Mutations in a minibinder designed against cyclic pyranopterin monophosphate synthase

The target is bacterial cyclic pyranopterin monophosphate synthase.

Target sequence: MTTFTHINQQGEANMVDVSHKPDSVREARAEALISMNQTSLEMILSGNHHKGDVFATARIAGIQAAKKTWELIPLCHPLLLSKVEIQLEVLPHSNQVRIESLCKLSGKTGVEMEALTAASVAALTIYDMCKAVQKDMVIEHVRLLHKSGGKSGDFVANTELK

Starting binder sequence: DEDEYTVSIRMKIKPLKDGRNEATIELSVRNGKTGKKRSLSFEFEYDENDDDELYKIYYNVLYLLSLIARGELSFDALAELLKDDDYYEVEEE

Modelled complex:
Amino acid sequence: MTTFTHINQQGEANMVDVSHKPDSVREARAEALISMNQTSLEMILSGNHHKGDVFATARIAGIQAAKKTWELIPLCHPLLLSKVEIQLEVLPHSNQVRIESLCKLSGKTGVEMEALTAASVAALTIYDMCKAVQKDMVIEHVRLLHKSGGKSGDFVANTELK
Amino acid sequence: DEDEYTVSIRMKIKPLKDGRNEATIELSVRNGKTGKKRSLSFEFEYDENDDDELYKIYYNVLYLLSLIARGELSFDALAELLKDDDYYEVEEE
């Protein structure tokens, strides 16, 4: 019952046909930035023994989500990823966690969705593990940083942080 | 087929009274050359104990972002398709 999965009433949001493209190494990087209060950040930094390792759990959840993106997101192609990496970094001066995902495969389809999903699910996992302490976290952005192997070459996002 | 736009999602959760949360999910595009930003905001309430509703909507917005990032859907086409729905607002900055 989710109308968001139907782009219009006529079903005209067509997927691009890539059957004629040659295989290439496809890579995408995405970034998530999640803001929280000091209590939540301290729980992440010191709470490994109570709720499990928050970063390890978020990393595993993000990697699993990248591999299962087609199950989570309608109309996505199933993909066999050759590499999924997630790095998490605490930004203590702003009470933030920065998440960077990397997805790779050799194939005909880009992996932008897989990278975005990995970063998103890692961020959502941090929220879920911390929501007993803080219910009002903000995912400031999830965005694509870089993709390569596409039609016209590479894309690199603006990396200015605020 | 030009990759001059960047796309992003922002999500904010605000607790309400009586065990409910308000979620705002903002899908944004920014022109890399001009810096002009356009966004679609999805706002809704959900039971704080039912994160499945939140995640379903979030994943659907993430799918829309991926279509725009791949050049398979334009922001203008998406905004036009959604203009009659009660849950969407289009903004420019």

All structures here are computed, and the effect of each mutation is inferred from a prediction rather than measured.

The first mutant carries Glu72→Asp, at a binder loop residue with no lasting target contact. Predicted binding is essentially unchanged. Asp72 keeps the charge and likewise finds no partner, although the pose shifts and binder Arg70 gains packing against target Glu112. The starting sequence remains the working design.

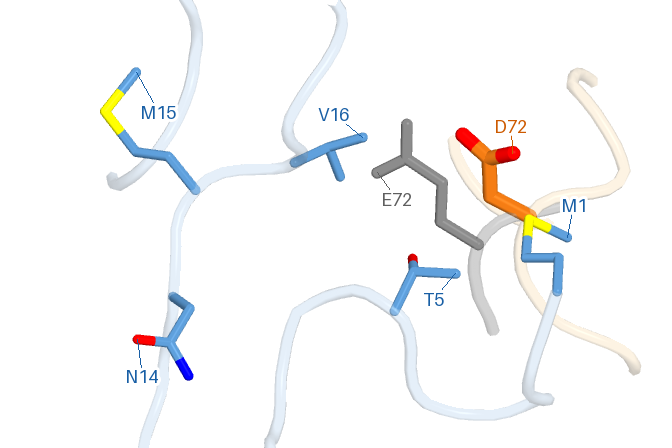
Glu72→Asp near target Met1, Thr5, Asn14, Met15 and Val16, with the old side chain gray, the new one orange and target residues blue. Dashes in these pictures mark polar contacts in a single prediction; some don't hold up in repeat predictions, and the text doesn't count them.

Phe42→Gly alters a residue in the binder's third strand that has no consistent contact with the target. The mutation is predicted to impair binding and is dropped. Binder Met11 and Tyr59 leave target Leu124, and binder Tyr58 loses its hydrogen bond to target Ser120, though new packing appears elsewhere. Glycine is a poor strand former, and removing the ring may weaken the core that positions these residues.

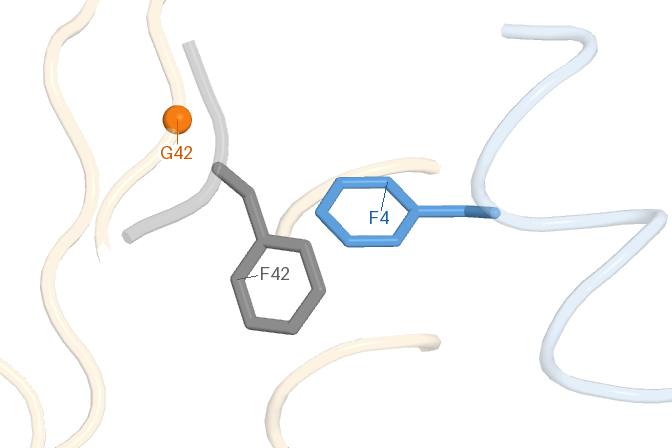
Phe42→Gly beside target Phe4.

Ala69→Pro falls late in the binder's first helix, where alanine only grazes target Lys147. Predicted binding stays about level, and the mutation is not kept. Pro69 has no stable target contact, and packing is lost at binder Met11 and Tyr63. Proline disrupts helices, but it may matter little so near the end of one.

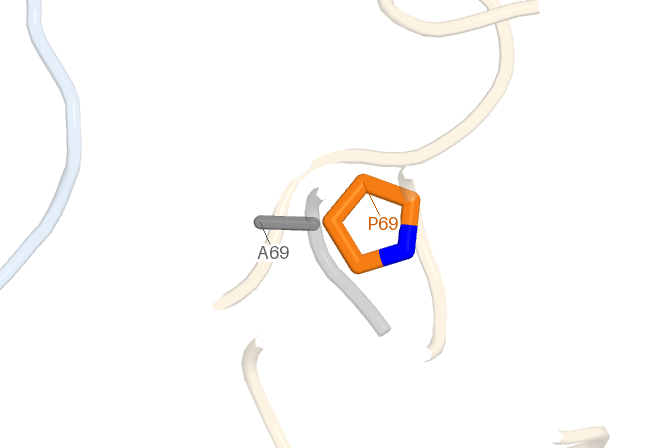
Ala69→Pro, with no target residue close enough to show.

The next mutant is Asp1→Gln/Met11→Tyr/Leu62→Arg. Binder Asp1 brushes target Ser152. Met11, in the first strand, lies against target Leu124 and Ile139 and forms a backbone hydrogen bond with the latter. Leu62, in the first helix, rests on target Met113, Leu116 and Thr117. Predicted binding is sharply reduced, and the mutant is discarded. No reliable pose emerges, so new contacts cannot be assigned. A bulky ring at 11 or a charge on the largely nonpolar patch at 62 could be responsible, but neither is tested alone.

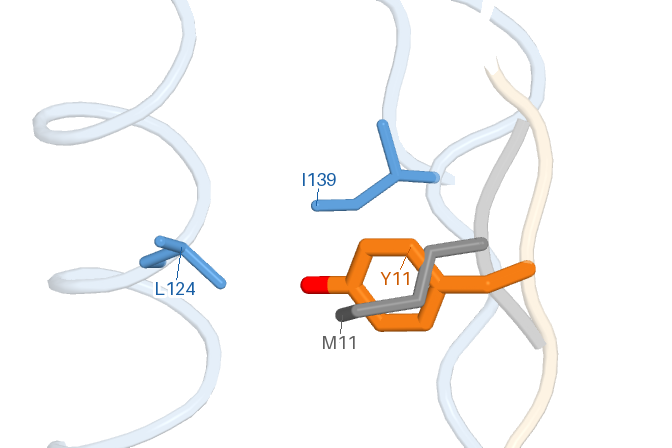
Met11→Tyr, laid onto the earlier design's pose, with target Leu124 and Ile139.

In Asp3→Leu/Glu48→Arg/Glu72→Asp, all three sites lie in binder loops. Asp3 skims target Phe155, Glu48 forms a salt bridge with target Lys135, and Glu72 has no regular partner. Predicted binding hardly moves, so the working design stands. Leu3 now packs against Phe155, and Arg48 lies along Lys135 without a salt bridge. Either that ion pair is worth little or the new nonpolar contact offsets its loss.

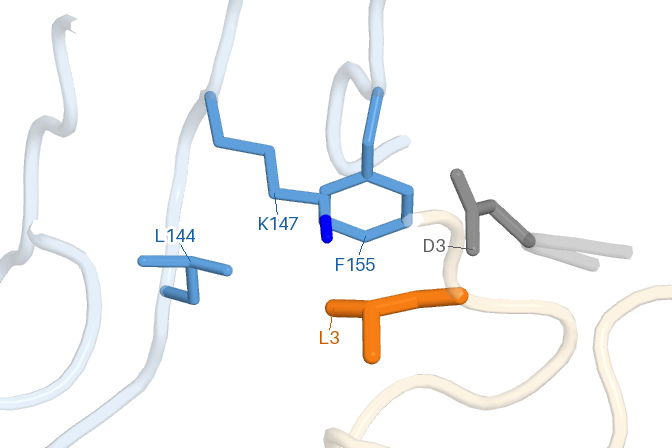
Asp3→Leu with target Leu144, Lys147 and Phe155.

Glu48→Leu/Glu72→Ala/Tyr88→Phe again replaces the binder's partner for target Lys135, along with two residues that lack persistent target contacts, Glu72 and the fourth-strand Tyr88. This combination is predicted to impair binding severely and is set aside. Leu48 packs against Lys135, the other two still engage nothing, and binder Tyr59 loses target Val121. These changes do not explain so large a drop, especially as the Arg48 mutant also lacks the salt bridge.

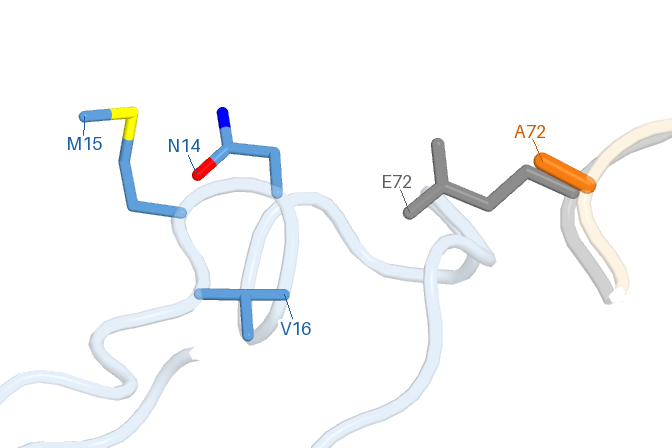
Glu72→Ala near target Asn14, Met15 and Val16.

Phe42→Tyr/Leu64→Phe/Ala69→Pro changes two binder residues with no firm target contact, plus the alanine that grazes target Lys147. Predicted binding is much the same, and none is retained. Tyr42 and Phe64 gain no partners, and Pro69 only brushes Lys147. That tyrosine is tolerated at 42 while glycine is not fits a structural need for a large side chain there.

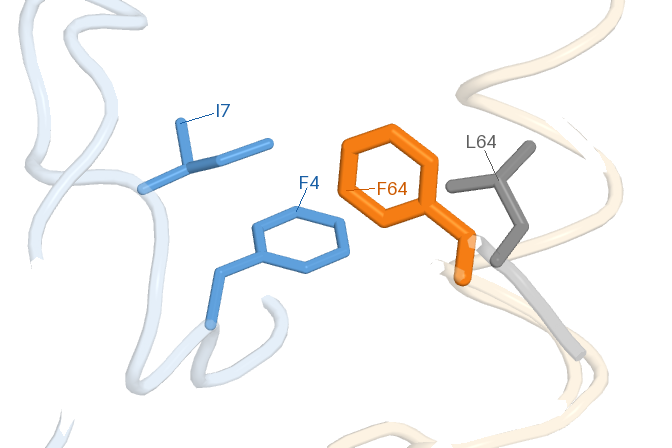
Leu64→Phe near target Phe4 and Ile7.

Met11→Leu returns to the binder strand residue that touches target Leu124 and Ile139. Predicted binding is improved, and this mutant becomes the working design. Leu11 keeps both the backbone hydrogen bond and the packing with Ile139, but no longer reaches Leu124. Binder Arg10 gains target Val138, and binder Tyr59 trades target Leu124 for Leu72. The shorter, less flexible leucine may let the binder strand settle more snugly against the target strand.

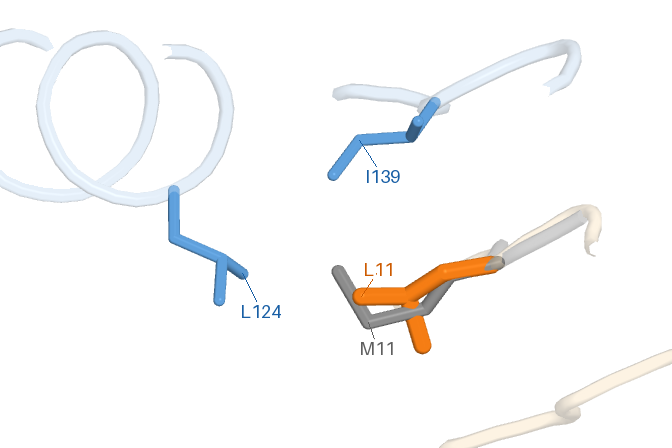
Met11→Leu with target Leu124 and Ile139.

Ile13→Val/Glu48→Asp/Tyr59→Arg is made on this Leu11 background. Binder Ile13 leans on target Tyr127, Glu48 now only skims target Lys131 and Lys135, and Tyr59, in the first helix, covers target Leu72, Ile73 and Val121. Predicted binding falls steeply, and the mutations are abandoned. Val13 still meets Tyr127 and Asp48 forms a salt bridge with Lys135, but Arg59 keeps only Leu72. The pose shifts, and binder Leu62 comes away from target Met113 and Leu116. A charge on this hydrophobic surface is a plausible cause, though the other two mutations may contribute.

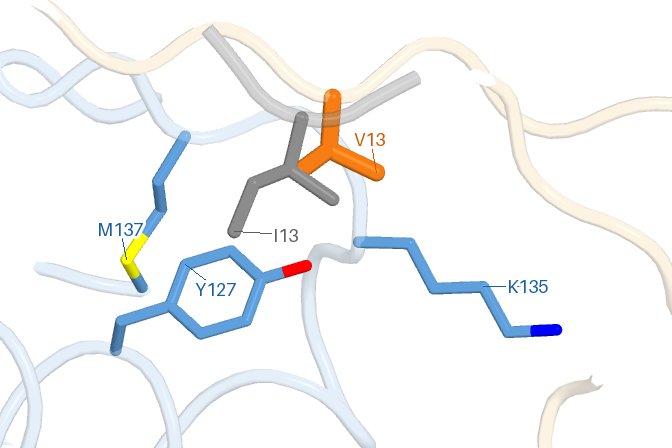
Ile13→Val with target Tyr127, Lys135 and Met137.

Ile9→Met/Asp51→Leu/Ser66→Phe spans the binder's first strand and first helix. Ile9 makes a backbone hydrogen bond with target Val142. Asp51 forms a salt bridge with target Lys131 but sits near the like-charged Asp128, and Ser66 touches target Met113. The mutant is predicted to improve binding, and all three mutations join Leu11 in the working design. Met9 hydrogen-bonds through its backbone to both His141 and Val142 of the target, Leu51 packs against Asp128, and Phe66 spreads over target Glu112 and Met113. Binder Tyr46 also gains a hydrogen bond to target Tyr127. Relief of charge repulsion, closer strand pairing and broader packing could each help.

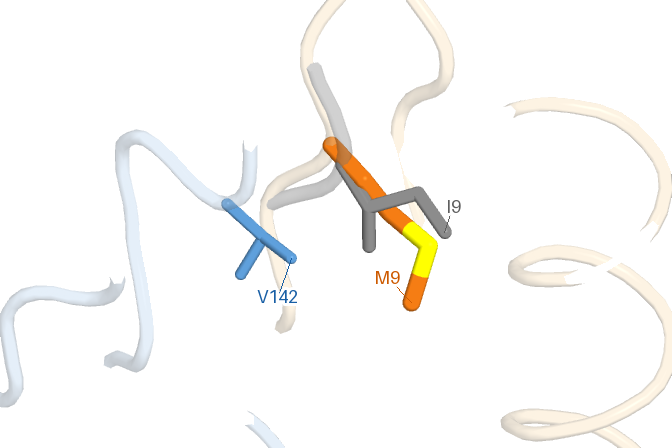
Ile9→Met beside target Val142.

Tyr59→Leu/Ala77→Glu/Leu81→Ile replaces the binder ring lying on target Leu72, Ile73 and Val121, plus two second-helix residues without lasting target contacts. Predicted binding is about unchanged, and the working design stays. Leu59 holds only Leu72, while binder Asn21 and Leu54 gain contacts with target Tyr127. Arg59 also kept only Leu72, so the lost ring contacts alone probably do not account for that mutant's predicted decline.

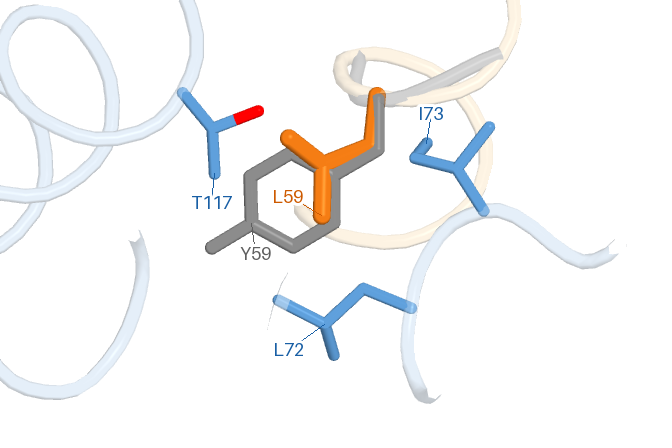
Tyr59→Leu with target Leu72, Ile73 and Thr117, the old binder laid onto the new pose.

Lys83→Gly removes a side chain in the binder's second helix that does not regularly meet the target. There is no appreciable change in predicted binding, and the mutation is not adopted. The contacts stay the same, as suits a site away from the interface.

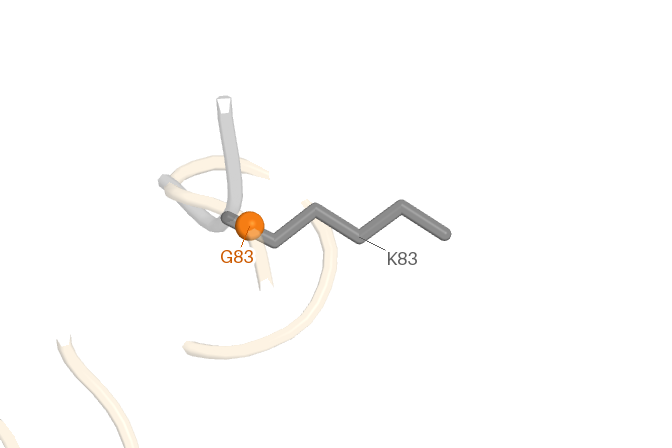
Lys83→Gly, with no target residue near enough to draw.

In Met9→Leu/Ser41→Thr/Phe66→Gly, binder Met9 pairs with the backbone of target His141 and Val142, Ser41 has no steady partner, and Phe66 covers target Glu112 and Met113. Predicted binding holds roughly level, leaving the working design in place. Leu9 bonds only to Val142, Gly66 just brushes target Met113 and Leu116, and binder Tyr46 loses its hydrogen bond, while binder Leu62 regains target Thr117. Neither Met9 nor Phe66 appears essential. This points to Leu51 as a source of the earlier predicted gain, although no mutant isolates it.

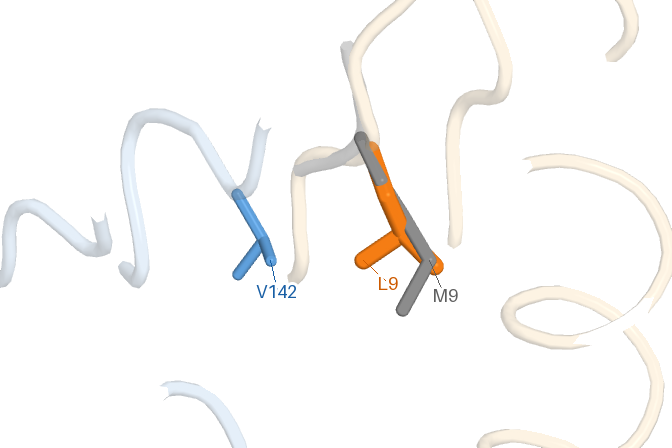
Met9→Leu beside target Val142, the old binder laid onto the new pose.

Tyr46→Phe removes the hydroxyl from a binder third-strand residue that hydrogen-bonds to target Tyr127. Predicted binding is effectively unchanged, and tyrosine is kept. The pose shifts, and Phe46 makes only glancing contact with Tyr127. The hydrogen bond seems to add little, perhaps because water can replace it.

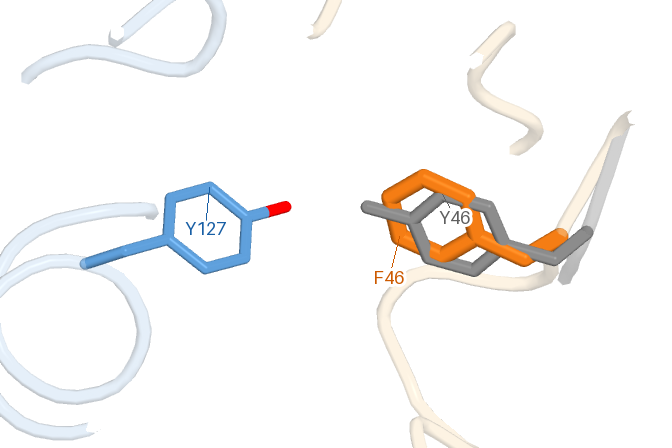
Tyr46→Phe with target Tyr127, the old binder laid onto the new pose.

Glu4→Trp/Tyr59→Leu/Glu93→Asn changes two binder loop residues without consistent target contacts, along with the tyrosine on target Leu72, Ile73 and Val121. Predicted binding is again similar, and the mutant is not taken forward. Trp4 and Asn93 find no partners, and Leu59 retains only Leu72. A smaller nonpolar residue evidently can serve at 59 in the model.

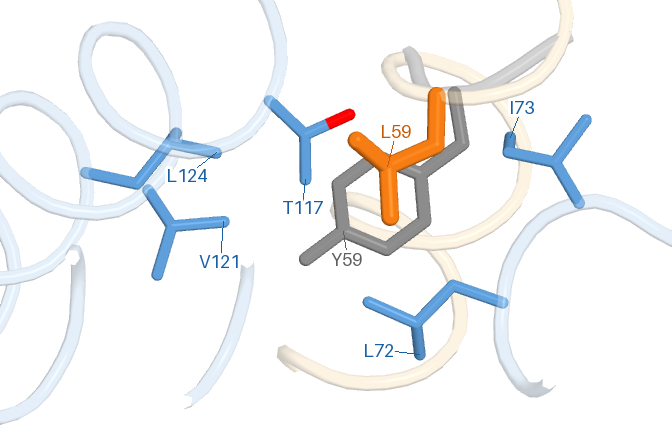
Tyr59→Leu with target Leu72, Ile73, Thr117, Val121 and Leu124.

The best design overall carries Ile9→Met/Met11→Leu/Asp51→Leu/Ser66→Phe. Its interface is modelled with confidence, and its predicted binding is greatly improved over the start.

Final binder sequence: DEDEYTVSMRLKIKPLKDGRNEATIELSVRNGKTGKKRSLSFEFEYDENDLDELYKIYYNVLYLLFLIARGELSFDALAELLKDDDYYEVEEE

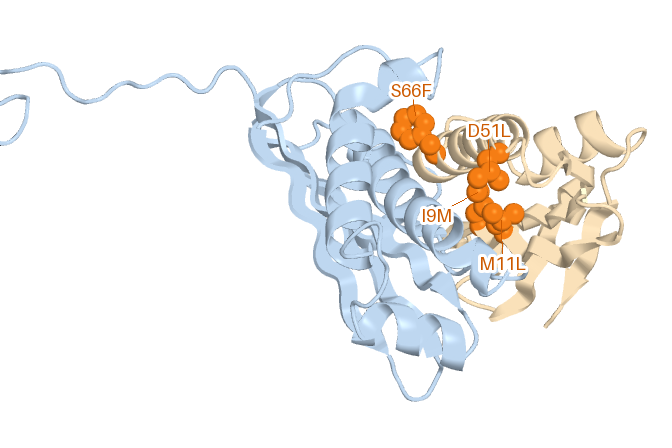
The final complex, with the target pale blue, the binder pale orange and the side chains that differ from the start as orange spheres.

The predictions favor a binder that pairs a strand with the target backbone and lays a helix across the neighboring hydrophobic surface. Binder residues 9, 11 and 13 hydrogen-bond to target His141 and Val142, Ile139 and Met137, respectively. Leucine is preferred to methionine at 11, the only predicted gain traced to one mutation, while methionine or leucine serves at 9.

Along the binder helix, the favored design uses nonpolar and aromatic side chains: Tyr55 and Tyr58 on target Leu124, tyrosine or leucine at 59 on target Leu72, Leu62 and Leu65 on target Leu116, and Tyr63 on target Ile73, Leu75 and Cys76. A neutral residue at 51 appears to suit target Asp128 better than an acid does. The ring at 66 and the polar contacts at 46 and 48 look less important.

The predictions argue against glycine at binder position 42, where an aromatic residue probably supports the fold. They also suggest avoiding arginine at 59 or 62, tyrosine at 11, and the combination of Leu48, Ala72 and Phe88, although each of these is seen only in a mutant with several changes.